Scientist: The target is an ArnR1-like winged helix-turn-helix domain-containing protein from Candidatus Marsarchaeota: MYKITLKDMVKGRIKKSKRRDGVKIIRDILEIAWEGSRKTRIMFQANLNPRLLKKYLEFCLKHGLLEEVEGKYYTTEKGKKYIKLYSEIAELEERYSILSDSLVSLLSDTKHLTP

The starting antibody Fv, numbered sequentially along each chain, is: VH: EVQLQQSGAELVKPGASVKLSCTASGFNFTFFAMHWVKQRPEQGLEWIGRIYPKNGDTKYDPKFQGKATITADTSSNTAYLQLSSLTSEDTAVYYCARGNTMDYWGQGTTLTVSS VL: DIVLTQSQKFMSTSVGDRVSVTCKASQNIKESIAWYQQKPGQSPKALIYSATSRFSGVPDRFTGSGSGTDFTLTISNVQSEDLAEYFCQQDYRGLLTFGGGTKLEIK

The predicted pose of the binder on its target:
């Protein structure tokens, strides 16, 4: 049986993305395509290779997050709601992280007994 | 909490240049476009342009092409608006706004161009 | 360029009333309209996006409606703190533009 510290419990509840994930990549594509964007511009600005670009564009079109008009991709109203929800989730995750760090810091600021 | 803190009021002479700043806190700066908006009492709100801080991509209203330069520094979470060759027409309040939804606005910076 | 026209520059109302601010687009912009409130001496505050969706913290007495070219912001049960200028804004393909604004005065 091993000891679990409060620091370990607090850190275990923090979920930080250390790399891009699919949900964020979709958000980035929708942000870039807000005003209309061609496929190649989306690929370079979202830092995707052609295979990943095809995968995510197909996903966004299928779910109605993007629409294609004459070779340009435009974020739909549904896509704008996706961005808004992602932003709210990201803000909550950031606040959670800040509070978690504060809790860890509070435990590191033990009262010192001095003569 | 999401905050956009803008630089202080500026009083400048015609022909000069000025650089206004907008410092973000409480969210991931690179997740959002940053927009600049000009407000004059008789002209209302005018969109100047926006930047994607992650890669420096900019877009401007043609009326501000050559007048405005938008930059961002991801290390300081700060967006900048530089205005050149100032005239009395540039006297206005300038706002920064977060994201393509413009869901949070800075407090505004008053620029006065006077001889 | 897409022009947004708020035909009423000034409106006057009383606490408890229902008032509607209108915005007309020069072409079909689907639901790509947002509404902003600017109280005297303050920066704009986001109210509505995508024609009908309220931002967090916006009271439910603020309601957006419309599609295509004709859009409305309705304020039910007007409160004294609703004294402000109201702007519509479109982000349909291309450049962002704002309406000219409607100043709401409370008697």

Colleague: All the structures and binding effects we discuss are computed predictions, not measurements.

Scientist: Is heavy-chain Lys54Trp a neutral change as far as binding goes?

Colleague: Yes, it is predicted to be neutral. In CDR-H2, the lysine forms a salt bridge with target Asp28 but sits near the positive Arg20 and Lys24. Tryptophan gives up both attraction and repulsion and rests against target Glu31, which loses its hydrogen bond to the heavy-chain Ala33 backbone. These effects may cancel, and the lysine stays.

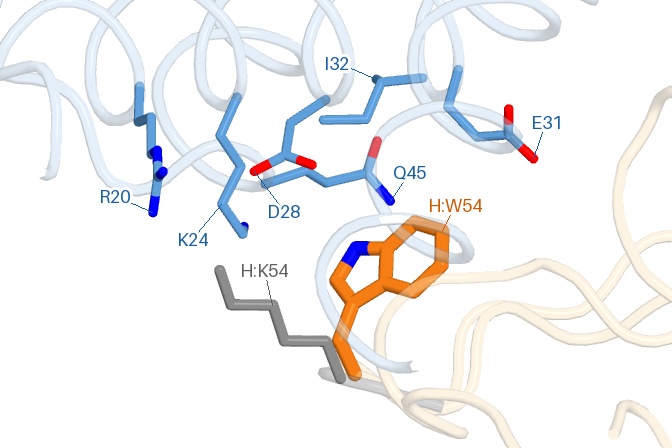
Heavy-chain Lys54Trp, with the old side chain gray, the new one orange, and target residues including Arg20, Lys24, Asp28 and Glu31 blue. The close-ups each come from a single predicted structure, whose polar contacts are dashed; the text goes by what most predictions agree on, which may be fewer bonds.

Scientist: Would heavy-chain Tyr52Arg make the binder better?

Colleague: Probably, yes. This CDR-H2 tyrosine lies against target Glu31 and hydrogen-bonds to its backbone. Arginine keeps that bond, adds packing and a backbone bond at target Ile32, and forms a salt bridge with target Glu35. A long, positive side chain seems to suit this acidic patch, even though some contacts elsewhere go, including the bridge from heavy-chain Lys59 to Glu35. Arg52 is carried forward.

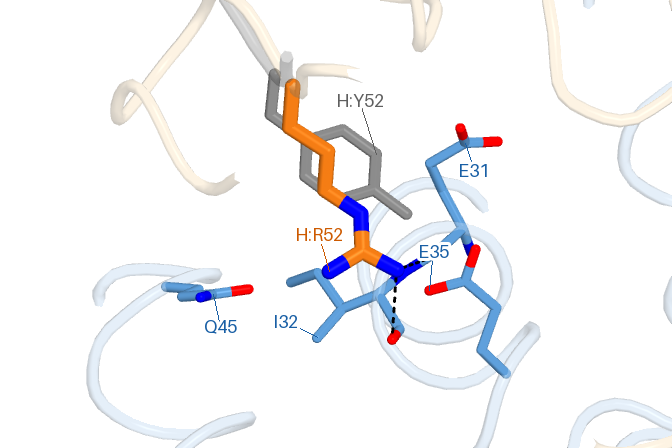
Heavy-chain Tyr52Arg with target Glu31, Ile32 and Glu35.

Scientist: Briefly: heavy-chain Lys59His and binding?

Colleague: No predicted effect. In the best design so far, this CDR-H2 lysine only grazes target Glu35. Histidine sits against it more fully, but that apparently adds little, and the replacement is set aside.

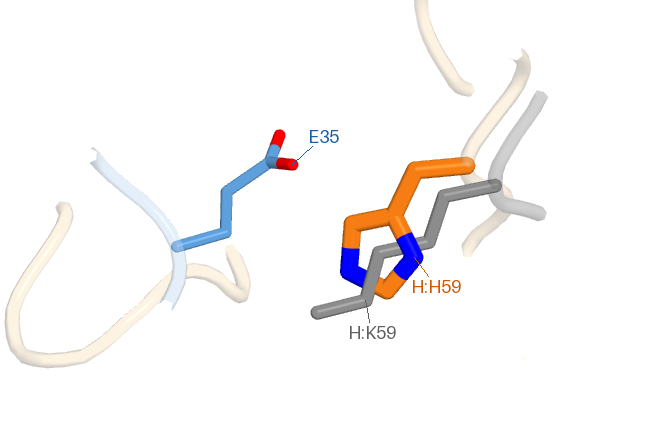
Heavy-chain Lys59His beside target Glu35.

Scientist: Is the heavy-chain Phe31Met/Asn100Ala variant likely to gain or lose affinity?

Colleague: Likely neither; predicted affinity holds. In CDR-H1, methionine reproduces the phenylalanine's packing against target Lys24, Arg27 and Tyr86, and its backbone still bonds to Arg27. In CDR-H3, alanine loses the asparagine's hydrogen bond to target Glu31 but still touches Trp34. The preserved packing may be enough here. Neither replacement is kept.

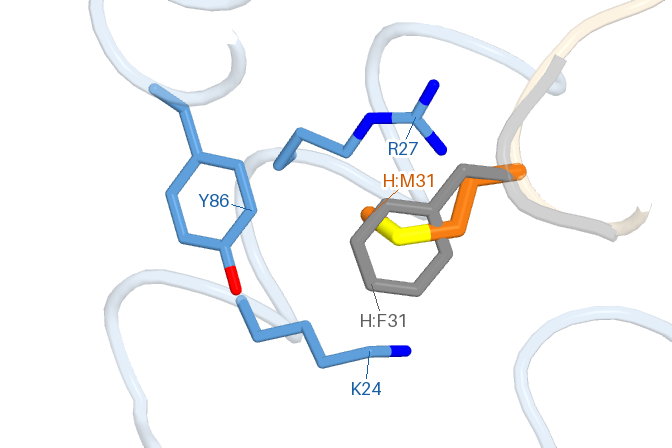
Heavy-chain Phe31Met with target Lys24, Arg27 and Tyr86.

Scientist: How does light-chain Phe55Tyr/Arg93Tyr affect affinity?

Colleague: Predicted affinity decreases sharply. Position 55 in CDR-L2 leans on target Lys84 with either ring. Position 93 in CDR-L3 stays against target Tyr74, but its salt bridge with target Glu67 becomes a hydrogen bond. Losing that charge pair is a plausible cause, though the two replacements are not tested separately. Both are dropped.

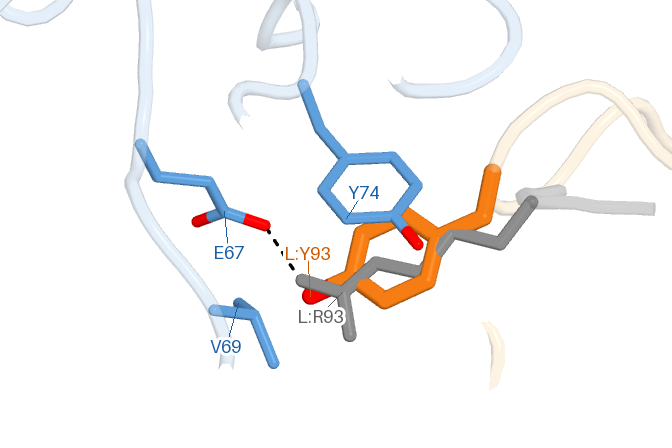
Light-chain Arg93Tyr with target Glu67, Val69 and Tyr74.

Scientist: Is binding diminished in the heavy-chain Asn100Ser/light-chain Tyr49Phe variant?

Colleague: No, it is modelled as undiminished. Serine, like asparagine, hydrogen-bonds to target Glu31 and touches Trp34. At framework position 49, phenylalanine covers target Lys81 and Lys84 as tyrosine does, suggesting that the hydroxyl contributes little. The best design so far still carries only heavy-chain Tyr52Arg.

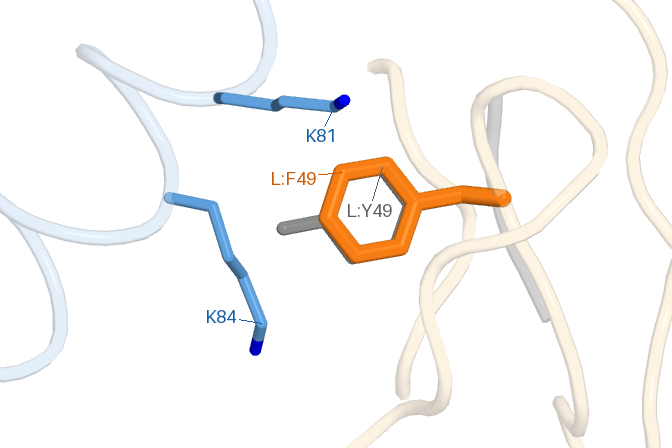
Light-chain Tyr49Phe with target Lys81 and Lys84.

Scientist: Is heavy-chain Phe32Tyr/Gly99Asp neutral for binding?

Colleague: No, it is predicted to be beneficial. In CDR-H1, tyrosine keeps the ring against target Ser87 and adds a hydrogen bond to Glu91. In CDR-H3, where glycine has no lasting contact, aspartate forms a salt bridge with target Lys84, and heavy-chain Thr101 gains a hydrogen bond to that same lysine. Together these seem to outweigh placing the aspartate near the negative target Glu31. Both replacements are carried forward, their separate shares unknown.

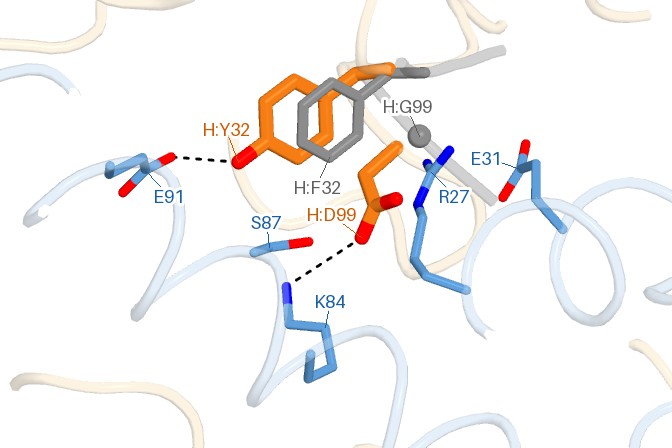
Heavy-chain Phe32Tyr/Gly99Asp with target Glu31, Lys84, Ser87 and Glu91.

Scientist: Would heavy-chain Asp99Lys make the binder better?

Colleague: Probably not; the prediction looks worse. Reversing the charge removes the repulsion with target Glu31 and makes a salt bridge with Glu91. However, target Lys84 loses its bridges to heavy-chain Asp99 and Asp103, along with its hydrogen bond to Thr101. That cluster appears to be worth more than the new pairing, so Asp99 stays.

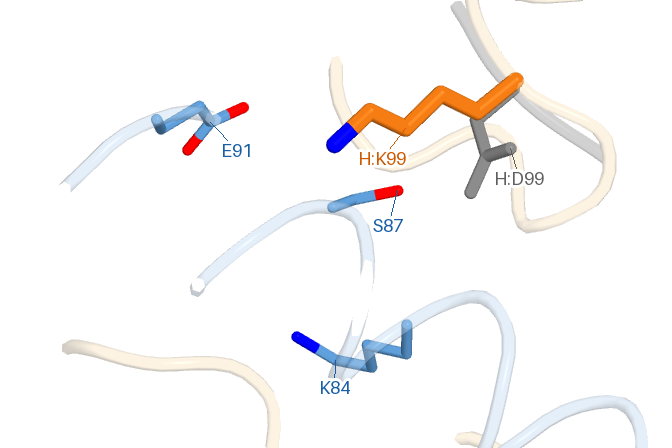
Heavy-chain Asp99Lys with target Lys84, Ser87 and Glu91.

Scientist: Briefly: light-chain Ser50Lys and binding?

Colleague: It impairs predicted binding. This CDR-L2 serine hydrogen-bonds to target Glu77, whereas lysine merely lies against it, forming no salt bridge despite the opposite charge. Farther away, heavy-chain Phe31 leaves target Arg27, Tyr86 and Ser87 for Ala90, and heavy-chain Asn28 gains bonds to target Glu91 and Glu94. The lost serine bond may be the cost, although those shifts blur the picture. Serine is retained.

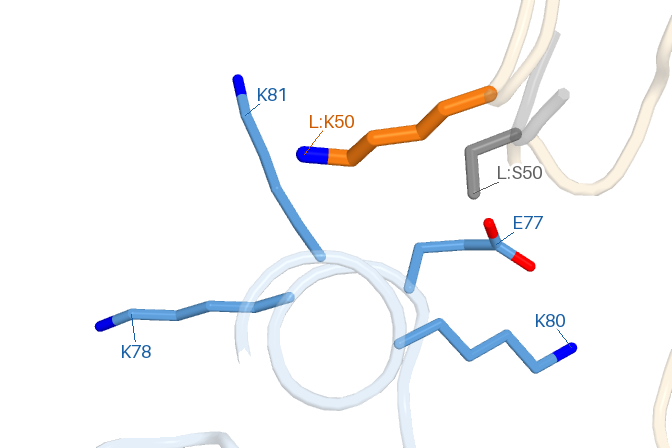
Light-chain Ser50Lys with target Glu77, Lys78, Lys80 and Lys81.

Scientist: Is heavy-chain Ala33Tyr/Asp99Trp likely to gain or lose affinity?

Colleague: It is expected to lose affinity. In CDR-H1, alanine only brushes target Glu31, while tyrosine presses against it and bonds to its backbone, contacts that heavy-chain Arg52 now loses. Tryptophan reaches target Trp34 but gives up the salt bridge with Lys84. That fits the idea that position 99 benefits from an acid, though either replacement could be responsible. Neither is kept.

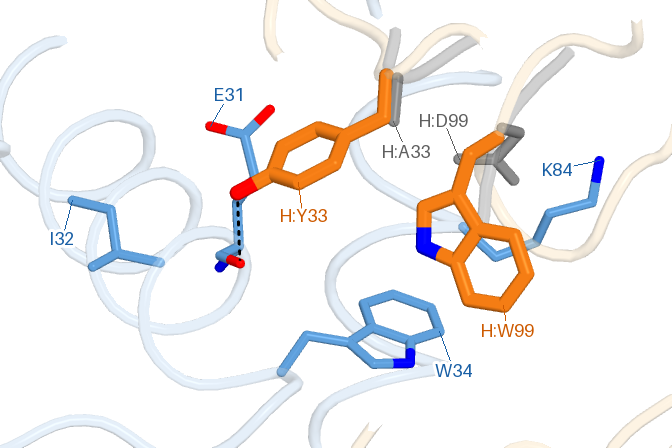
Heavy-chain Ala33Tyr/Asp99Trp with target Glu31, Trp34 and Lys84.

Scientist: What does light-chain Lys30Val/Phe55Asp do to affinity?

Colleague: It has no discernible effect on computed affinity. In CDR-L1, valine abandons the lysine's salt bridge with target Glu67. Aspartate at 55 swaps ring packing for a salt bridge with target Lys84, and heavy-chain Thr101 comes away from target Trp34. The bridge gained may offset the one lost. The best design so far is unchanged.

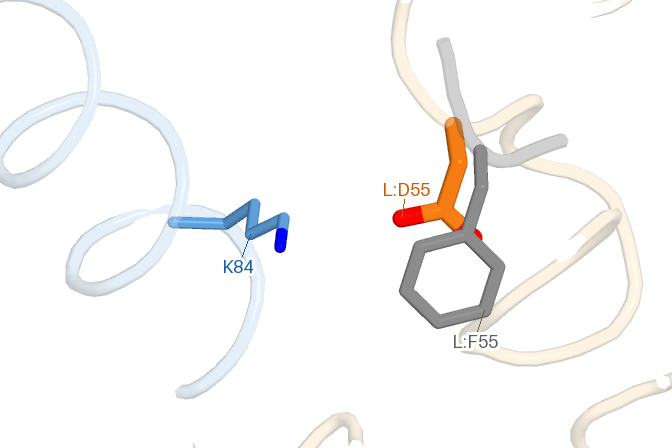
Light-chain Phe55Asp beside target Lys84.

Scientist: Is binding diminished with heavy-chain Asn100Ser alone?

Colleague: Yes, predicted binding is diminished. Both side chains bond to target Glu31 and touch Trp34, and light-chain Glu31 even gains contact with target Glu77, so the contacts do not explain it. The earlier neutral variant with this serine also has light-chain Tyr49Phe and lacks heavy-chain Phe32Tyr/Gly99Asp, so context may matter. Asn100 stays.

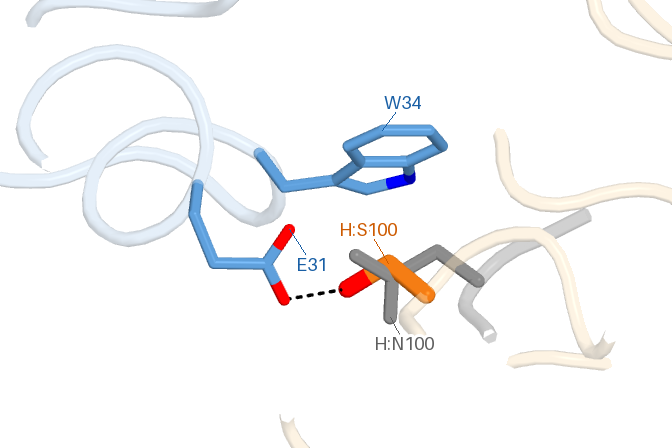
Heavy-chain Asn100Ser with target Glu31 and Trp34.

Scientist: Is light-chain Tyr49Thr a neutral change?

Colleague: Yes, neutral in the predictions. The shorter threonine loses the tyrosine's contact with target Lys84. Meanwhile, heavy-chain Phe31 loses its packing against target Arg27, Tyr86 and Ser87, and heavy-chain Asn28 gains hydrogen bonds to target Glu91 and Glu94. The framework ring may be dispensable, or the new bonds may compensate. The variant is not adopted.

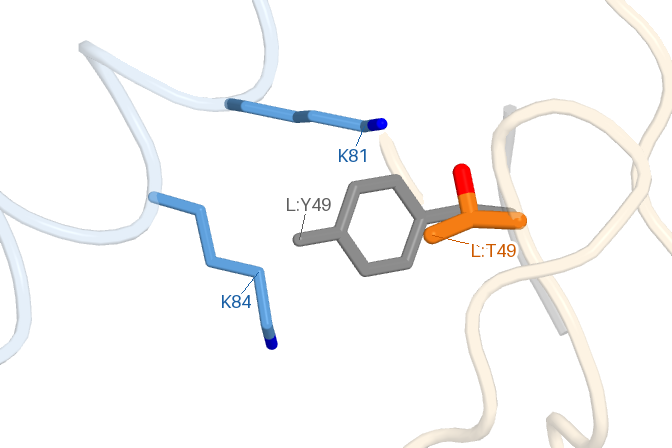
Light-chain Tyr49Thr with target Lys81 and Lys84.

Scientist: Would heavy-chain Tyr32Leu/Ala33Leu improve the binder?

Colleague: Probably not; it is modelled as worse. Leu32 loses the tyrosine's contact with target Ser87 and its bond to Glu91, and hardly reaches Arg27. Leu33, though larger than alanine, only skims target Glu31 and Glu35. Neighboring heavy-chain Phe31 also loses its backbone bond to target Arg27. Contacts gained elsewhere apparently cannot make up for a looser CDR-H1, and both replacements are dropped.

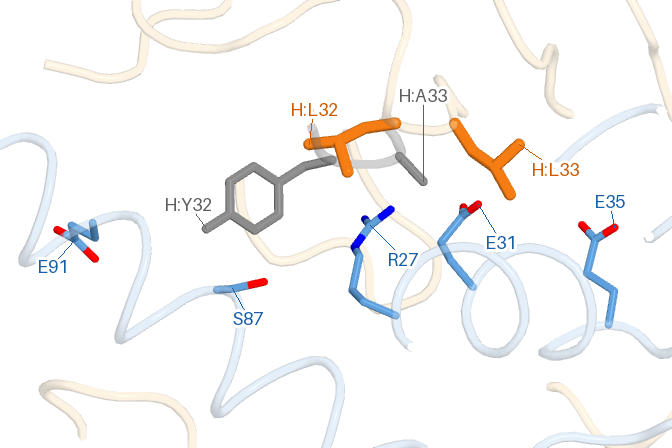
Heavy-chain Tyr32Leu/Ala33Leu with target Arg27, Glu31, Glu35, Ser87 and Glu91.

Scientist: Briefly: heavy-chain Tyr32Asn/Arg50Gln and binding?

Colleague: It greatly impairs predicted binding. Asparagine, like leucine, loses the tyrosine's contacts with target Ser87 and Glu91. In CDR-H2, glutamine relieves the arginine's repulsion with target Arg41 but reduces its salt bridge with Glu35 to a hydrogen bond. Weakening two separate patches may explain the size of the drop, though I cannot divide the blame. Tyr32 and Arg50 stay.

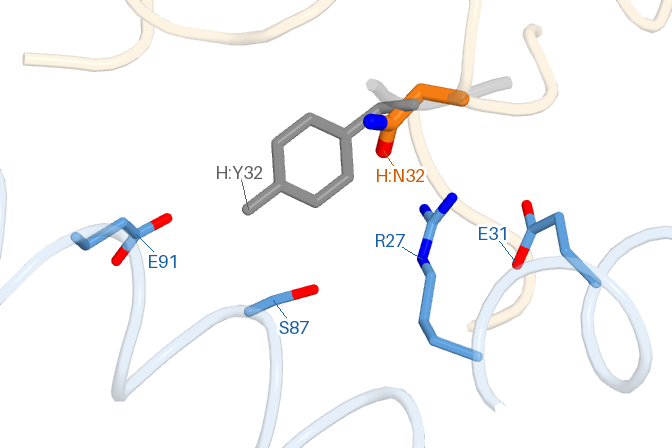
Heavy-chain Tyr32Asn with target Arg27, Glu31, Ser87 and Glu91.

Scientist: Is heavy-chain Asp57Glu/light-chain Asp91Ser likely to gain or lose affinity?

Colleague: Likely neither; affinity is expected to hold. In CDR-H2, the longer glutamate keeps the salt bridge with target Arg41 and adds a hydrogen bond to Gln45. In CDR-L3, serine loses the aspartate's bond to target Trp34 and holds Lys80 through hydrogen bonds instead of a salt bridge, but it escapes repulsion from target Glu77. The exchange looks roughly even, and neither is kept.

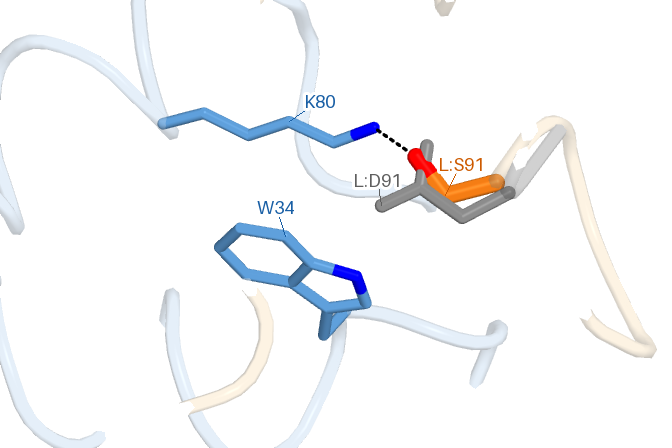
Light-chain Asp91Ser with target Trp34 and Lys80.

Scientist: How does heavy-chain Phe31Arg/Lys59His affect affinity?

Colleague: Predicted affinity increases. Arginine gives up the phenylalanine's packing against target Arg27 and Tyr86, but keeps the backbone bond to Arg27, lies along Ser87 and Ala90, and forms salt bridges with Glu91 and Glu94. Heavy-chain Asn28 also bonds to those glutamates, while heavy-chain Arg98 loses its bridge to Glu91. Histidine touches target Glu35 much as lysine does. Since Lys59His alone is neutral in an earlier design, Arg31 is the likelier contributor, though it is not tested alone. Both are kept.

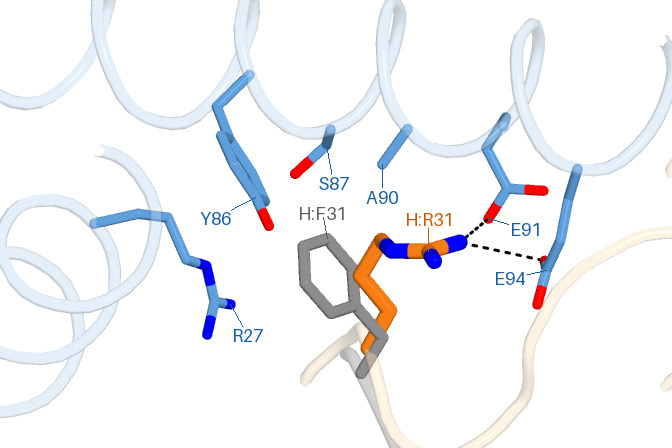
Heavy-chain Phe31Arg with target Arg27, Tyr86, Ser87, Ala90, Glu91 and Glu94.

Scientist: Which design is best overall?

Colleague: The one with heavy-chain Phe31Arg/Phe32Tyr/Tyr52Arg/Lys59His/Gly99Asp and an unchanged light chain. It is predicted to be far better than the start, with a confidently modelled interface: VH: EVQLQQSGAELVKPGASVKLSCTASGFNFTRYAMHWVKQRPEQGLEWIGRIRPKNGDTHYDPKFQGKATITADTSSNTAYLQLSSLTSEDTAVYYCARDNTMDYWGQGTTLTVSS VL: DIVLTQSQKFMSTSVGDRVSVTCKASQNIKESIAWYQQKPGQSPKALIYSATSRFSGVPDRFTGSGSGTDFTLTISNVQSEDLAEYFCQQDYRGLLTFGGGTKLEIK

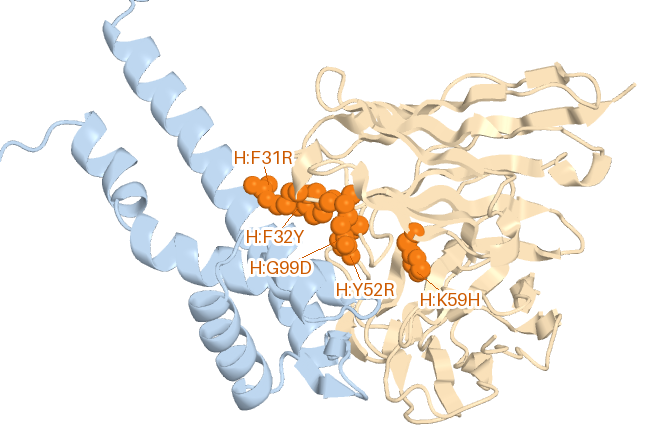
The whole final complex, with the target pale blue, the binder pale orange, and side chains that differ from the start as orange spheres.

Scientist: So what does this target want from a binder?

Colleague: The predictions favor matching its charges patch by patch. On the heavy chain, that means arginine at 31 and tyrosine at 32 for the target's Glu91 and Glu94 patch, and arginines at 50 and 52 for its Glu31 and Glu35 patch. Heavy-chain acids suit the basic spots: position 57 for target Arg41, and 99 and 103, supported by Thr101, for target Lys84. On the light chain, they favor keeping a small hydrogen-bonding residue at 50 for target Glu77, a polar one at 91 for target Lys80, and probably arginine at 93 for target Glu67.

They disfavor a positive charge at heavy-chain 99 or light-chain 50, as well as the paired replacements that enlarge heavy-chain Ala33, remove the ring at heavy-chain 32, or neutralize heavy-chain Arg50 or light-chain Arg93. Heavy-chain 54 and 59 and light-chain 49 look more tolerant. Added hydrophobic bulk brings no predicted gain in these variants, whereas every improvement includes a new salt bridge.